# Designing a minibinder against an Acinetobacter nucleoside-specific channel-forming protein

Target sequence: MSLKSLSTVFLAATTLLGVQQANADVNATLWGIYSNNIKFSPKTVENAYLELEYYGQTGPIDWYGYFDAPKYFGGNDNIKGVWDKDGSKLFAENQPKVSFNRLTGKDLSVGPFKDWFFATDWIVDAGGHSNNSQNTLYYGLGTSIDTHTKLGMNVNVFAKQQWENYGAPNSYTSDDGGRLQVQFFYPLYSFNNGASLNYFTFTNYDFGSKLGDKDPNRTNEALVSTHVFSYNMKHLRLFTAARYFHNGGQFKDGAIANWGNGDFVQNSNGWGYYVAAGYQF

Starting binder, 71 residues: GKVKTYEDDDFIIVLEEKEDEYGKYYYIYYYDKNTGKLFQGSPMRKKHIPDDPEELKVFVNMLKEMMFKNY

Folding the sequences together gives this model.
């Protein structure tokens, strides 16, 4: 990342935090993240990167999102493929959702389904070329589920639209199947000094996609399950995570690919790991 | 009805009681006095809501953070 690009990212983050502080209904964390054996691409990825993560609530709208600077620490030749040194310098995901209970002022619960949402998830990988870029939108319906325990549970069912997926022939598709998302969260422990330990997990199952119809190296389904343990103080944030991939990134595990330097076998199944430290403003 | 359960110089926490076929459940509201913004959490059963005021404050922040995060 050039010095000018880094300064632009830092300025944008500072401006966003200033606006959010004035409203106090949005929280932001600046993370340093190390990841190993990540399988969202044909070859596994090891990387250290910077992330600005934010979440909050404004009236009926819940906000969650983040911006990554994947190459902030100089990049790595081992991040071949979608995140190579000529690839994206900015990855962004934004997931606003609208609570129907809060929107209407009514309790719309039906049995264990206590709230209902219109949910969205917009993913942008801002690469310089089609084969380094992603632009994908999920939209659909969600619900919060009462488990009668401390375990929180949400389920979202999405339709998917693609405008770009790393140069695949079927990257532009207005109807690219759907996603089932199941989320759990569990407050593990509260310490006397106000710190906490938390467990969060979510599983995304993509299905019915057309991405693999014309590309033997892509798939029409994928499953990615993420498990996070976090330690949170007022400002200090730490997490470790394990992520399980089945055809991560909708790249077909075991397929033979060639990027111009001979054949290799795609490796998109298995476990990857994260450790991170951050500061919440 | 709504019952104020915690208040300090910065925050008010309110529980709103509701009832369904399984008994009583509660919405947790978190009001920031400095900004005037109101956060409404997902509903839950009373036995899972801490009685201790300091523990309740930490618990509400934990739930808020956990319910929105997607990594």
């Amino acid at each position: 990342m050039s010095l000018k690009s880094l300064s632009t990212v830092f300025l944008a983050a500072t401006t966003l935090l200033g606006v959010q502080q004035a409203n106090a209904d949005v929280n932001a964390t600046l993370w340093g993240i190390y990841s190993n054996n990540i399988k969202f691409s044909p070859k596994t990825v090891e990387n250290a990167y910077l992330e600005l993560e934010y979440y909050g609530q404004t009236g009926p709208i819940d906000w969650y999102g983040y911006f990554d600077a994947p190459k902030y620490f100089g990049g790595n030749d081992n991040i071949k493929g979608v995140w190579d040194k000529d690839g994206s310098k900015l990855f962004a995901e934004n997931q606003p959702k609208v609570s129907f209970n809060r929107l209407t002022g009514k309790d719309l619960s039906v049995g264990p389904f206590k709230d209902w949402f219109f949910a969205t998830d917009w993913i942008v990988d801002a690469g310089g070329h089609s084969n380094n870029s992603q632009n994908t939108l999920y939209y659909g319906l969600g619900t919060s589920i009462d488990t009668h325990t401390k375990l929180g549970m949400n389920v979202n069912v999405f339709a998917k639209q693609q405008w770009e997926n790393y140069g695949a022939p079927n990257s532009y598709t207005s109807d690219d199947g759907g996603r089932l998302q199941v989320q759990f969260f569990y407050p593990l422990y509260s310490f006397n000094n106000g710190a906490s330990l938390n467990y969060f997990t979510f599983t995304n199952y993509d299905f019915g996609s057309k991405l693999g119809d014309k590309d033997p190296n892509r798939t029409n389904e994928a499953l990615v399950s993420t498990h996070v343990f976090s330690y949170n103080m007022k400002h200090l944030r730490l997490f470790t995570a394990a992520r399980y991939f089945h055809n991560g990134g909708q790249f077909k595990d075991g397929a033979i690919a060639n990027w111009g330097n001979g054949d290799f076998v795609q490796n998109s199944n298995g476990w990857g790991y994260y450790v991170a430290a951050g500061y919440q403003f | 009805g709504k019952v104020k359960t915690y208040e300090d110089d910065d925050f008010i926490i309110v529980l709103e009681e509701k009832e369904d076929e399984y008994g009583k459940y509660y919405y947790i509201y978190y009001y920031d006095k400095n900004t005037g913004k109101l956060f409404q959490g997902s509903p839950m059963r009373k036995k899972h809501i801490p009685d201790d005021p300091e523990e309740l404050k930490v618990f509400v922040n934990m739930l808020k953070e956990m319910m929105f995060k997607n990594y």

The site lay mostly on the target's β-strands, where aromatic side chains alternated with acidic and polar patches, and extended into nearby loops. Every structure and every effect on binding described here was predicted by computation, and none was measured. Mutations always refer to the binder, and each candidate was compared with the working design, meaning the best one so far.

## The helix and C-terminal tail

The first candidate combined p.Phe68Val, at the end of the binder's helix, with p.Lys69Glu in the tail. Neither original residue had assignable contacts, because the starting binder could not be placed reliably on the target. Computed binding went down. Placement remained uncertain, so no contacts explained the decline, and the starting design was retained.

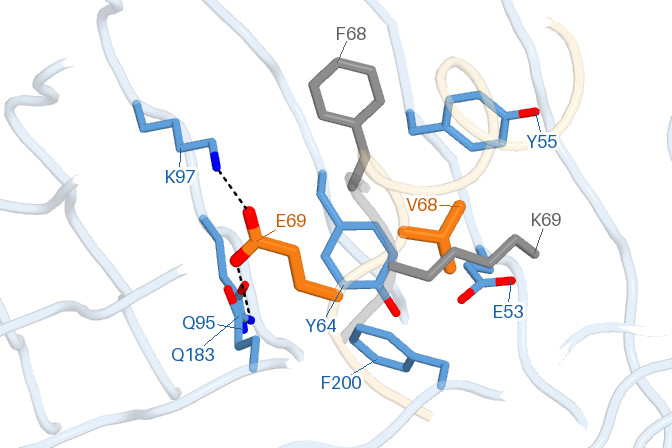
Binder mutations p.Lys69Glu and p.Phe68Val, with old side chains in gray, new ones in orange, and target residues including Glu53, Tyr55 and Tyr64 in blue. Each close-up shows one of several predicted models, with close polar atoms joined by dashes; the text follows the consensus of the predictions, so the two can differ.

Next came p.Met62Ser in the helix and p.Tyr71Arg at the C-terminus, again at positions without defined partners. The modelled interaction got much stronger, and this became the working design. The binder now had a definite pose, with Ser62 hydrogen-bonded to target Ser196. Arg71 formed salt bridges with target Glu51 and Glu53, hydrogen-bonded to Tyr64, lay against Tyr64, Tyr66 and Phe202, and bonded through its backbone to Asn204. Arginine probably suited this pocket because its flat, positive guanidinium group complements both acids and aromatic rings, although the gain belonged to the pair of mutations.

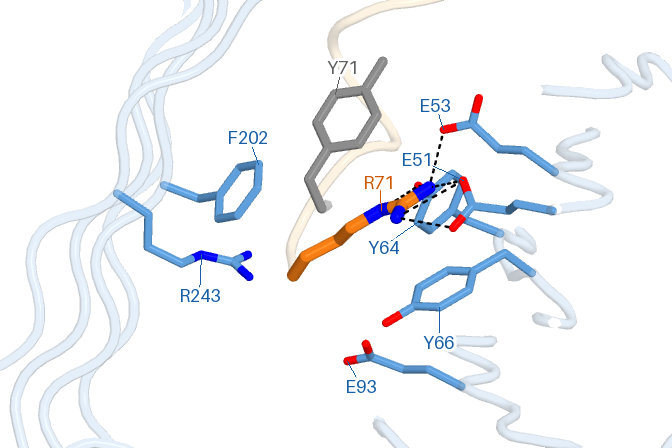
Mutation p.Tyr71Arg among target Glu51, Glu53, Tyr64, Tyr66 and Phe202, with the old binder superimposed on the new pose.

The tail then received p.Asn70Ser and p.Arg71Phe. Asn70 had rested against target Gln181 and Gln183, its backbone bonded to Gln95, while Arg71 had filled the acidic, aromatic pocket. The pair was predicted to be deleterious and was dropped. Ser70 made hydrogen bonds with target Gln95 and Gln183, but Phe71 kept only the contact with target Phe202. A ring apparently could not replace the charged interactions, though the serine may have shared the blame.

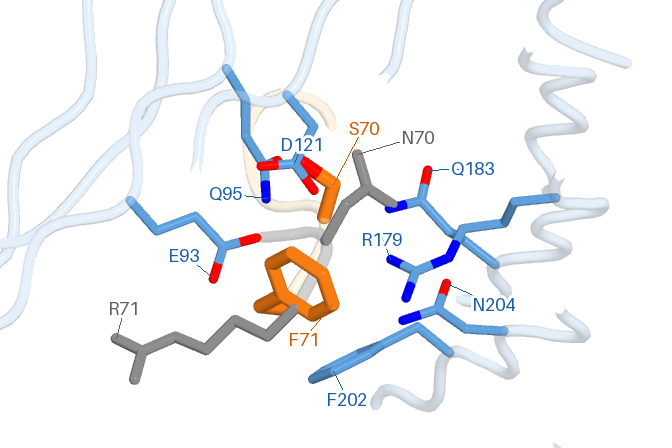
Mutations p.Arg71Phe and p.Asn70Ser near target Gln95, Gln183, Phe202 and Asn204.

Another candidate joined p.Arg45Tyr to p.Ser62Thr. Arg45, in a binder loop, had only grazed target His148, and Ser62 had bonded to target Ser196. Computed binding fell sharply, and the candidate was set aside. It had no dependable pose. Threonine keeps a hydroxyl, so its extra methyl may have crowded the helix contact, but losing the loop's positive charge was also a possible cause.

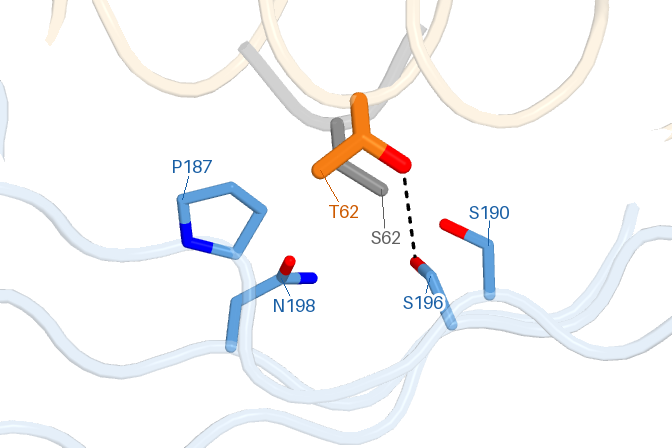
Mutation p.Ser62Thr beside target Pro187, Ser190, Ser196 and Asn198.

In the tail, p.Lys69Ile was paired with p.Arg71Tyr. Lys69 had stretched along target Tyr64 and Phe200 and, like Arg71, formed a salt bridge with target Glu53. The modelled interface deteriorated greatly, and neither mutation was kept. Ile69 preserved the aromatic contacts, and Tyr71 met target Tyr66, Phe202 and Phe239, but the tail's salt bridges were gone. Hydrophobic contact seemed a poor exchange for pairing with the target's glutamates.

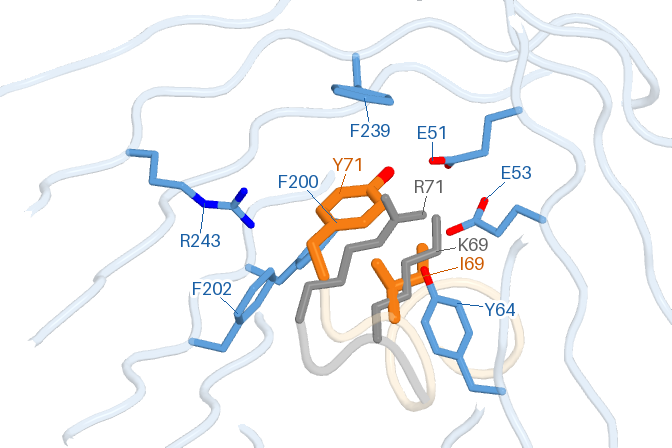
Mutations p.Arg71Tyr and p.Lys69Ile with target Glu51, Glu53, Tyr64, Phe200 and Phe202.

## The binder's sheet, helix and tail

Mutations p.Phe39Tyr, in the fourth strand, and p.Lys64Leu, in the helix, replaced residues with no persistent target contact. Together they were predicted to stabilize the complex, and both were carried forward. Tyr39 settled against target Asp25 and Gly56 and hydrogen-bonded to Asn27, whereas Leu64 only brushed target Tyr55. The added hydroxyl offered a plausible explanation, but leucine also favors helices, and the effects were never separated.

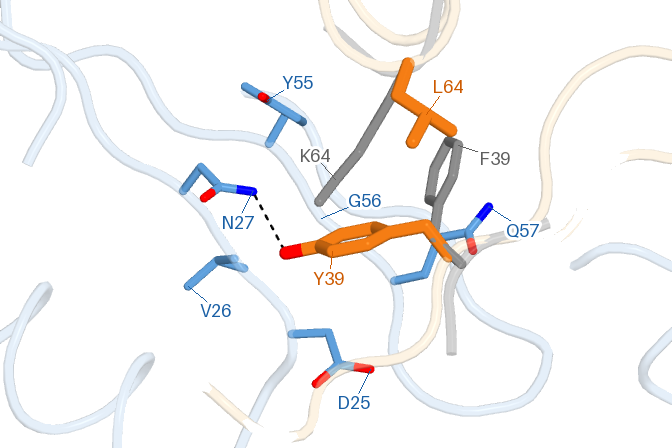
Mutations p.Phe39Tyr and p.Lys64Leu near target Asp25, Asn27, Tyr55 and Gly56.

The helix next received p.Glu55Gln and p.Ser62Met. Binder Glu55 had made marginal contact with target Ser190, while Ser62 by now bonded to both target Ser196 and Asn198. The modelled interaction got much weaker, so the working design stood. The candidate could not be positioned with confidence. Methionine is larger than serine and lacks its hydroxyl, so it may have fitted this polar spot badly, though the glutamine's contribution was unknown.

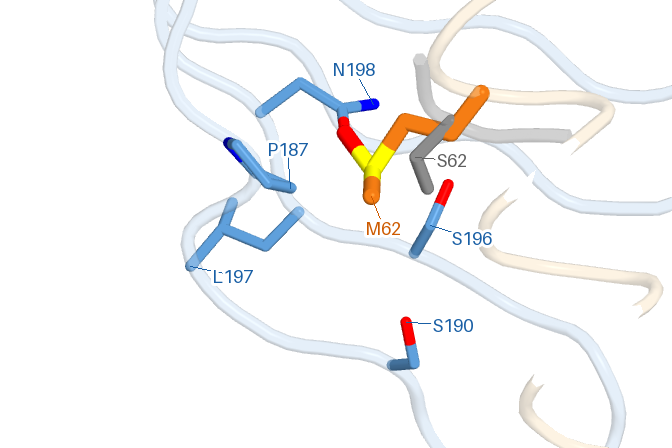
Mutation p.Ser62Met with target Pro187, Ser196 and Asn198.

The following candidate carried p.Leu63Met and p.Arg71Pro. Leu63 had sat against target Phe185 and Pro187, and Arg71 had paired with target Glu51 and Glu53. The combination was predicted to destabilize the complex and was discarded. Met63 kept leucine's partners, and Pro71 still touched the pocket's rings, but it lacked the salt bridges and the hydrogen bond to target Tyr64. Those polar losses were the likelier cause.

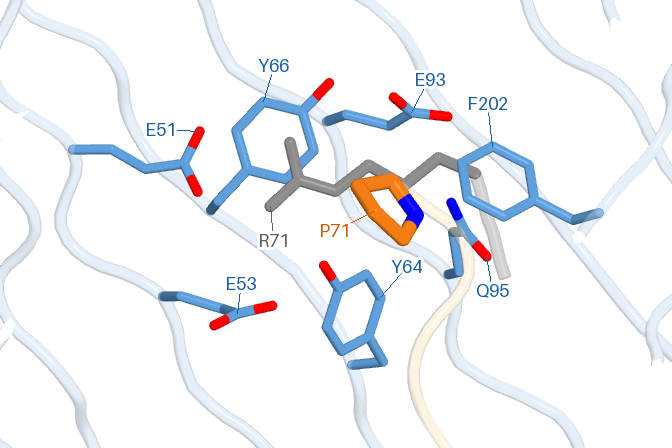
Mutation p.Arg71Pro among target Glu51, Glu53, Tyr64, Tyr66 and Phe202.

Aromatic residues were changed by p.Tyr25Trp in the third strand and p.Phe59Ala in the helix. Tyr25 had leaned on target Lys114, and Phe59 on target Lys150 and Pro187. The pair was predicted to be strongly deleterious and went no further. No reliable pose remained. Alanine may have left a gap beneath the helix, or tryptophan may have been too bulky for its place.

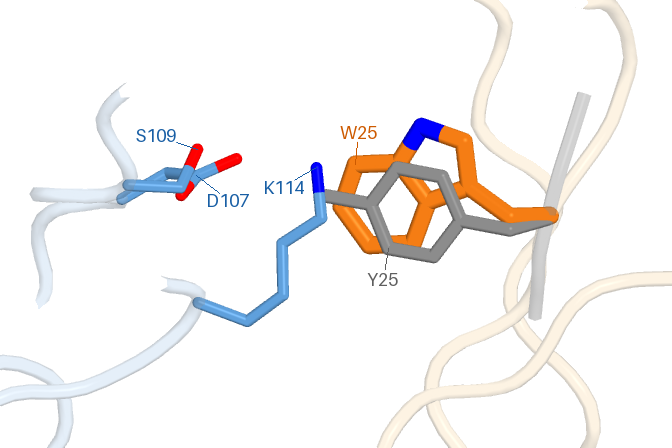
Mutation p.Tyr25Trp near target Asp107, Ser109 and Lys114, with the variant superimposed on the earlier design's pose.

Mutations p.Lys18Thr and p.Arg71Gly each removed a positive charge. Lys18, in the second strand, had formed a salt bridge with target Asp107, as Arg71 had with the pocket's glutamates. Computed binding went down, and the working design was unchanged. Thr18 had no lasting partner, and Gly71 only skimmed the pocket. With no side chain, glycine probably left the pocket unfilled and the tail more flexible.

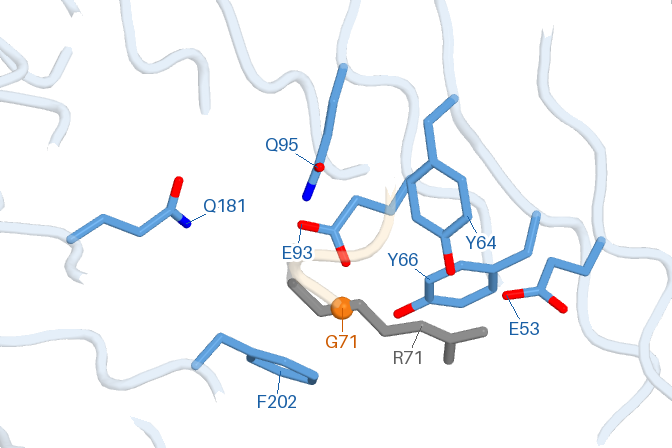
Mutation p.Arg71Gly with target Glu53, Tyr64, Tyr66 and Phe202.

Then p.Glu65Asn accompanied p.Arg71Leu. From the helix, Glu65 had touched target Tyr55, paired with Arg237 and hydrogen-bonded to Gln280, while Arg71 had held its usual pocket contacts. The modelled interface deteriorated severely, and both mutations were rejected. Asn65 contacted and hydrogen-bonded to target Tyr55, while Leu71 touched target Phe202 and bonded through its backbone to Arg243. Losing salt bridges in separate places may have accounted for the size of the decline.

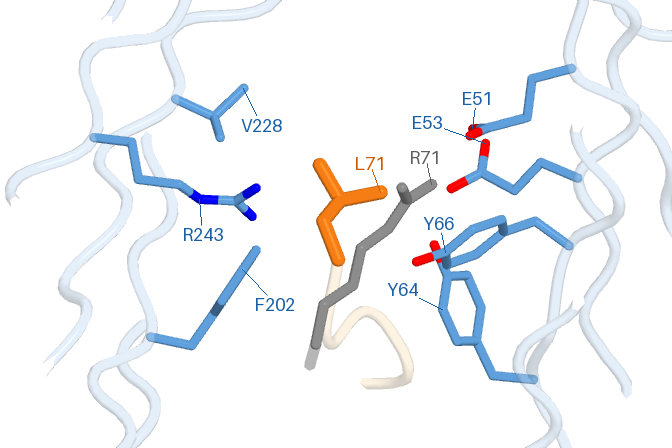
Mutation p.Arg71Leu near target Glu51, Glu53, Phe202 and Arg243.

A further candidate combined p.Lys37Trp, in the fourth strand, with p.Glu65Ile. Lys37 had formed a salt bridge with target Asp25, and Glu65 with target Arg237. The pair was predicted to be neutral and was not adopted. Trp37 lay against target Ala24 and Asp25, Ile65 met target Asn232, and binder Tyr25 gained a hydrogen bond to target Asp107. Either the new contacts compensated or these salt bridges had contributed little. In this setting, at least, Glu65 was replaceable.

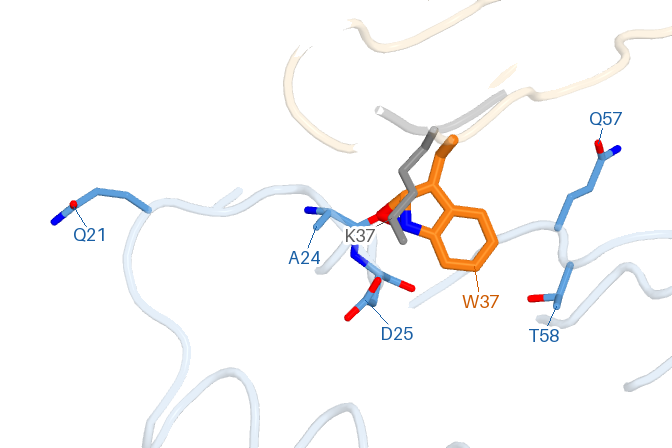
Mutation p.Lys37Trp beside target Ala24, Asp25 and Gln57.

## The third strand and the terminal pocket

The single mutation p.Tyr27Arg altered a third-strand residue that had only just reached target Asp115. Computed binding went up, and the mutation entered the working design. Arg27 formed a salt bridge with target Asp115 and hydrogen-bonded to the backbone of target Lys114. A long, positive side chain apparently turned a glancing contact into a complementary one. The bridge from binder Lys18 to target Asp107 disappeared, suggesting that it was dispensable.

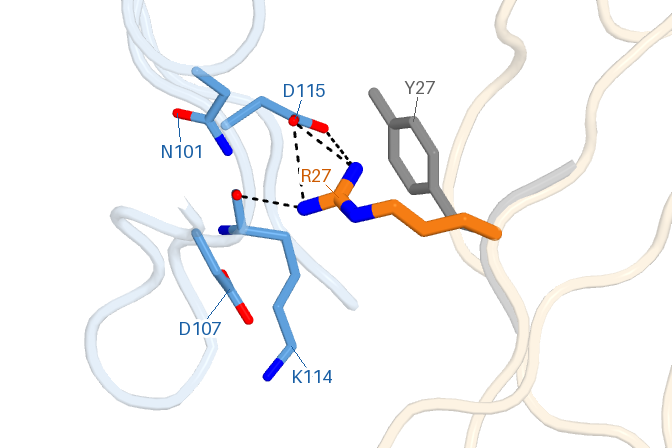
Mutation p.Tyr27Arg with target Asn101, Asp107, Lys114 and Asp115.

Also tested alone was p.Arg71Tyr, replacing the partner of target Glu51, Glu53 and the surrounding rings. The modelled interaction got weaker, so arginine stayed. Tyr71 nestled among target Tyr66, Phe200, Phe202 and Phe239 but engaged neither glutamate. This comparison isolated the preference for arginine over tyrosine and suggested that even broad aromatic contact could not make up for the missing charge.

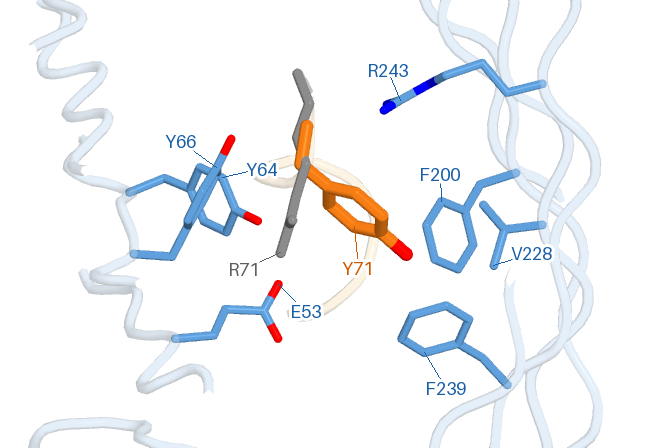
Mutation p.Arg71Tyr among target Glu53, Tyr66, Phe200 and Phe239.

Combining p.Ser62Met with p.Arg71Tyr restored the starting residues where Ser62 had bonded to target Ser196 and Asn198 and Arg71 had occupied the pocket. This was predicted to destabilize the complex greatly and was not retained. Met62 pressed against target Pro187, Ser196 and Asn198 without hydrogen bonding, and Tyr71 again made no salt bridges. The decline exceeded that for p.Arg71Tyr alone, implying that Ser62 mattered in its own right, probably through its small size and hydroxyl.

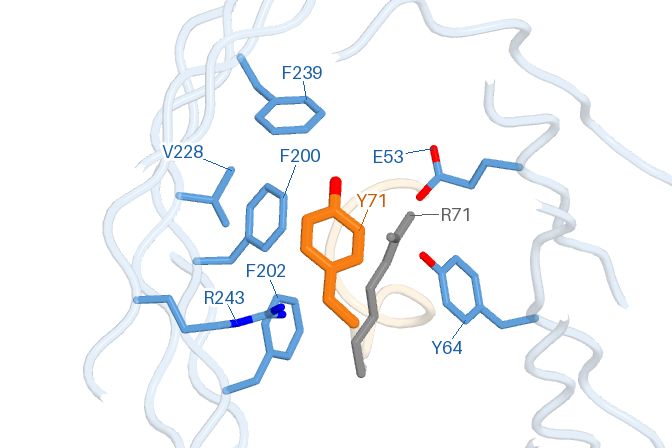
Mutation p.Arg71Tyr with target Tyr64, Phe200, Phe202 and Val228.

## The loop beside target Phe185

Mutation p.Phe11Ser, in the second strand, came with p.Ser42Glu in a loop. Phe11 had no consistent target contact, while Ser42 had rested on target Phe185. The pair was predicted to be beneficial and was kept. Glu42 maintained that contact and added a hydrogen bond to target Ser144, while Ser11 also lacked a steady partner. Glutamate's longer reach was the visible explanation, although an indirect effect of Ser11 could not be excluded.

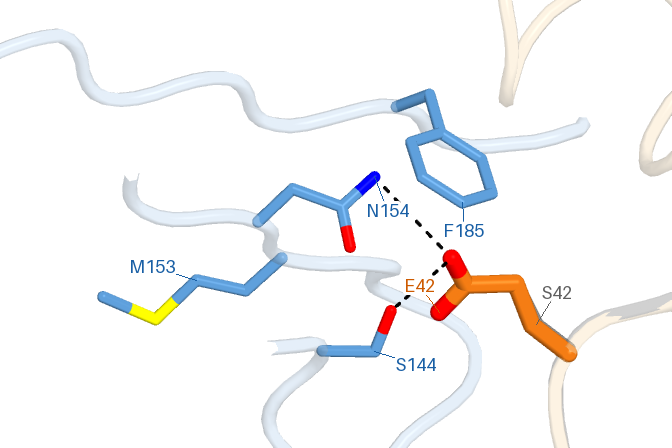
Mutation p.Ser42Glu near target Ser144, Asn154 and Phe185.

## The whole interface

That candidate was the best overall, with far stronger predicted binding than the start and a confidently modelled interface. It carried p.Phe11Ser, p.Tyr27Arg, p.Phe39Tyr, p.Ser42Glu, p.Met62Ser, p.Lys64Leu and p.Tyr71Arg.

Final binder sequence: GKVKTYEDDDSIIVLEEKEDEYGKYYRIYYYDKNTGKLYQGEPMRKKHIPDDPEELKVFVNSLLEMMFKNR

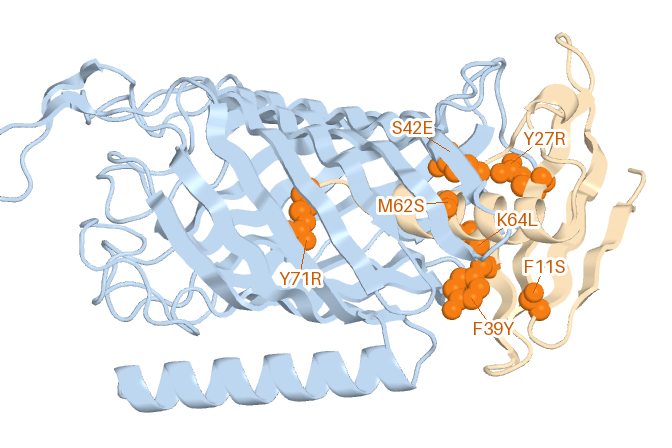
The whole final complex, with the target in pale blue, the binder in pale orange and side chains that differ from the start as orange spheres.

The predictions most consistently favored a positive tail in the target's acidic, aromatic pocket, with binder Arg71 reaching target Glu51 and Glu53 and binder Lys69 alongside. They also favored a small hydrogen-bonding residue, serine, at binder position 62, facing target Ser196 and Asn198. Nearby, the binder's hydrophobic Phe59, Leu63, Met66 and Met67 covered the surface around target Phe185 and Pro187, and its Phe68 lay against target Tyr55 and Tyr64, though none was tested alone.

Farther out, the predictions favored arginine at binder position 27, opposite target Asp115. Binder Tyr39 and Glu42 had support only as members of pairs, and the Tyr39 hydrogen bond was absent from the final model. Binder positions 37 and 65 tolerated a joint hydrophobic replacement. The predictions argued against uncharged residues at position 71, even aromatic ones, and against methionine at 62. More tentatively, they discouraged threonine at 62, removing the positive charge at 69, and shrinking the aromatic side chains at 59 and 68.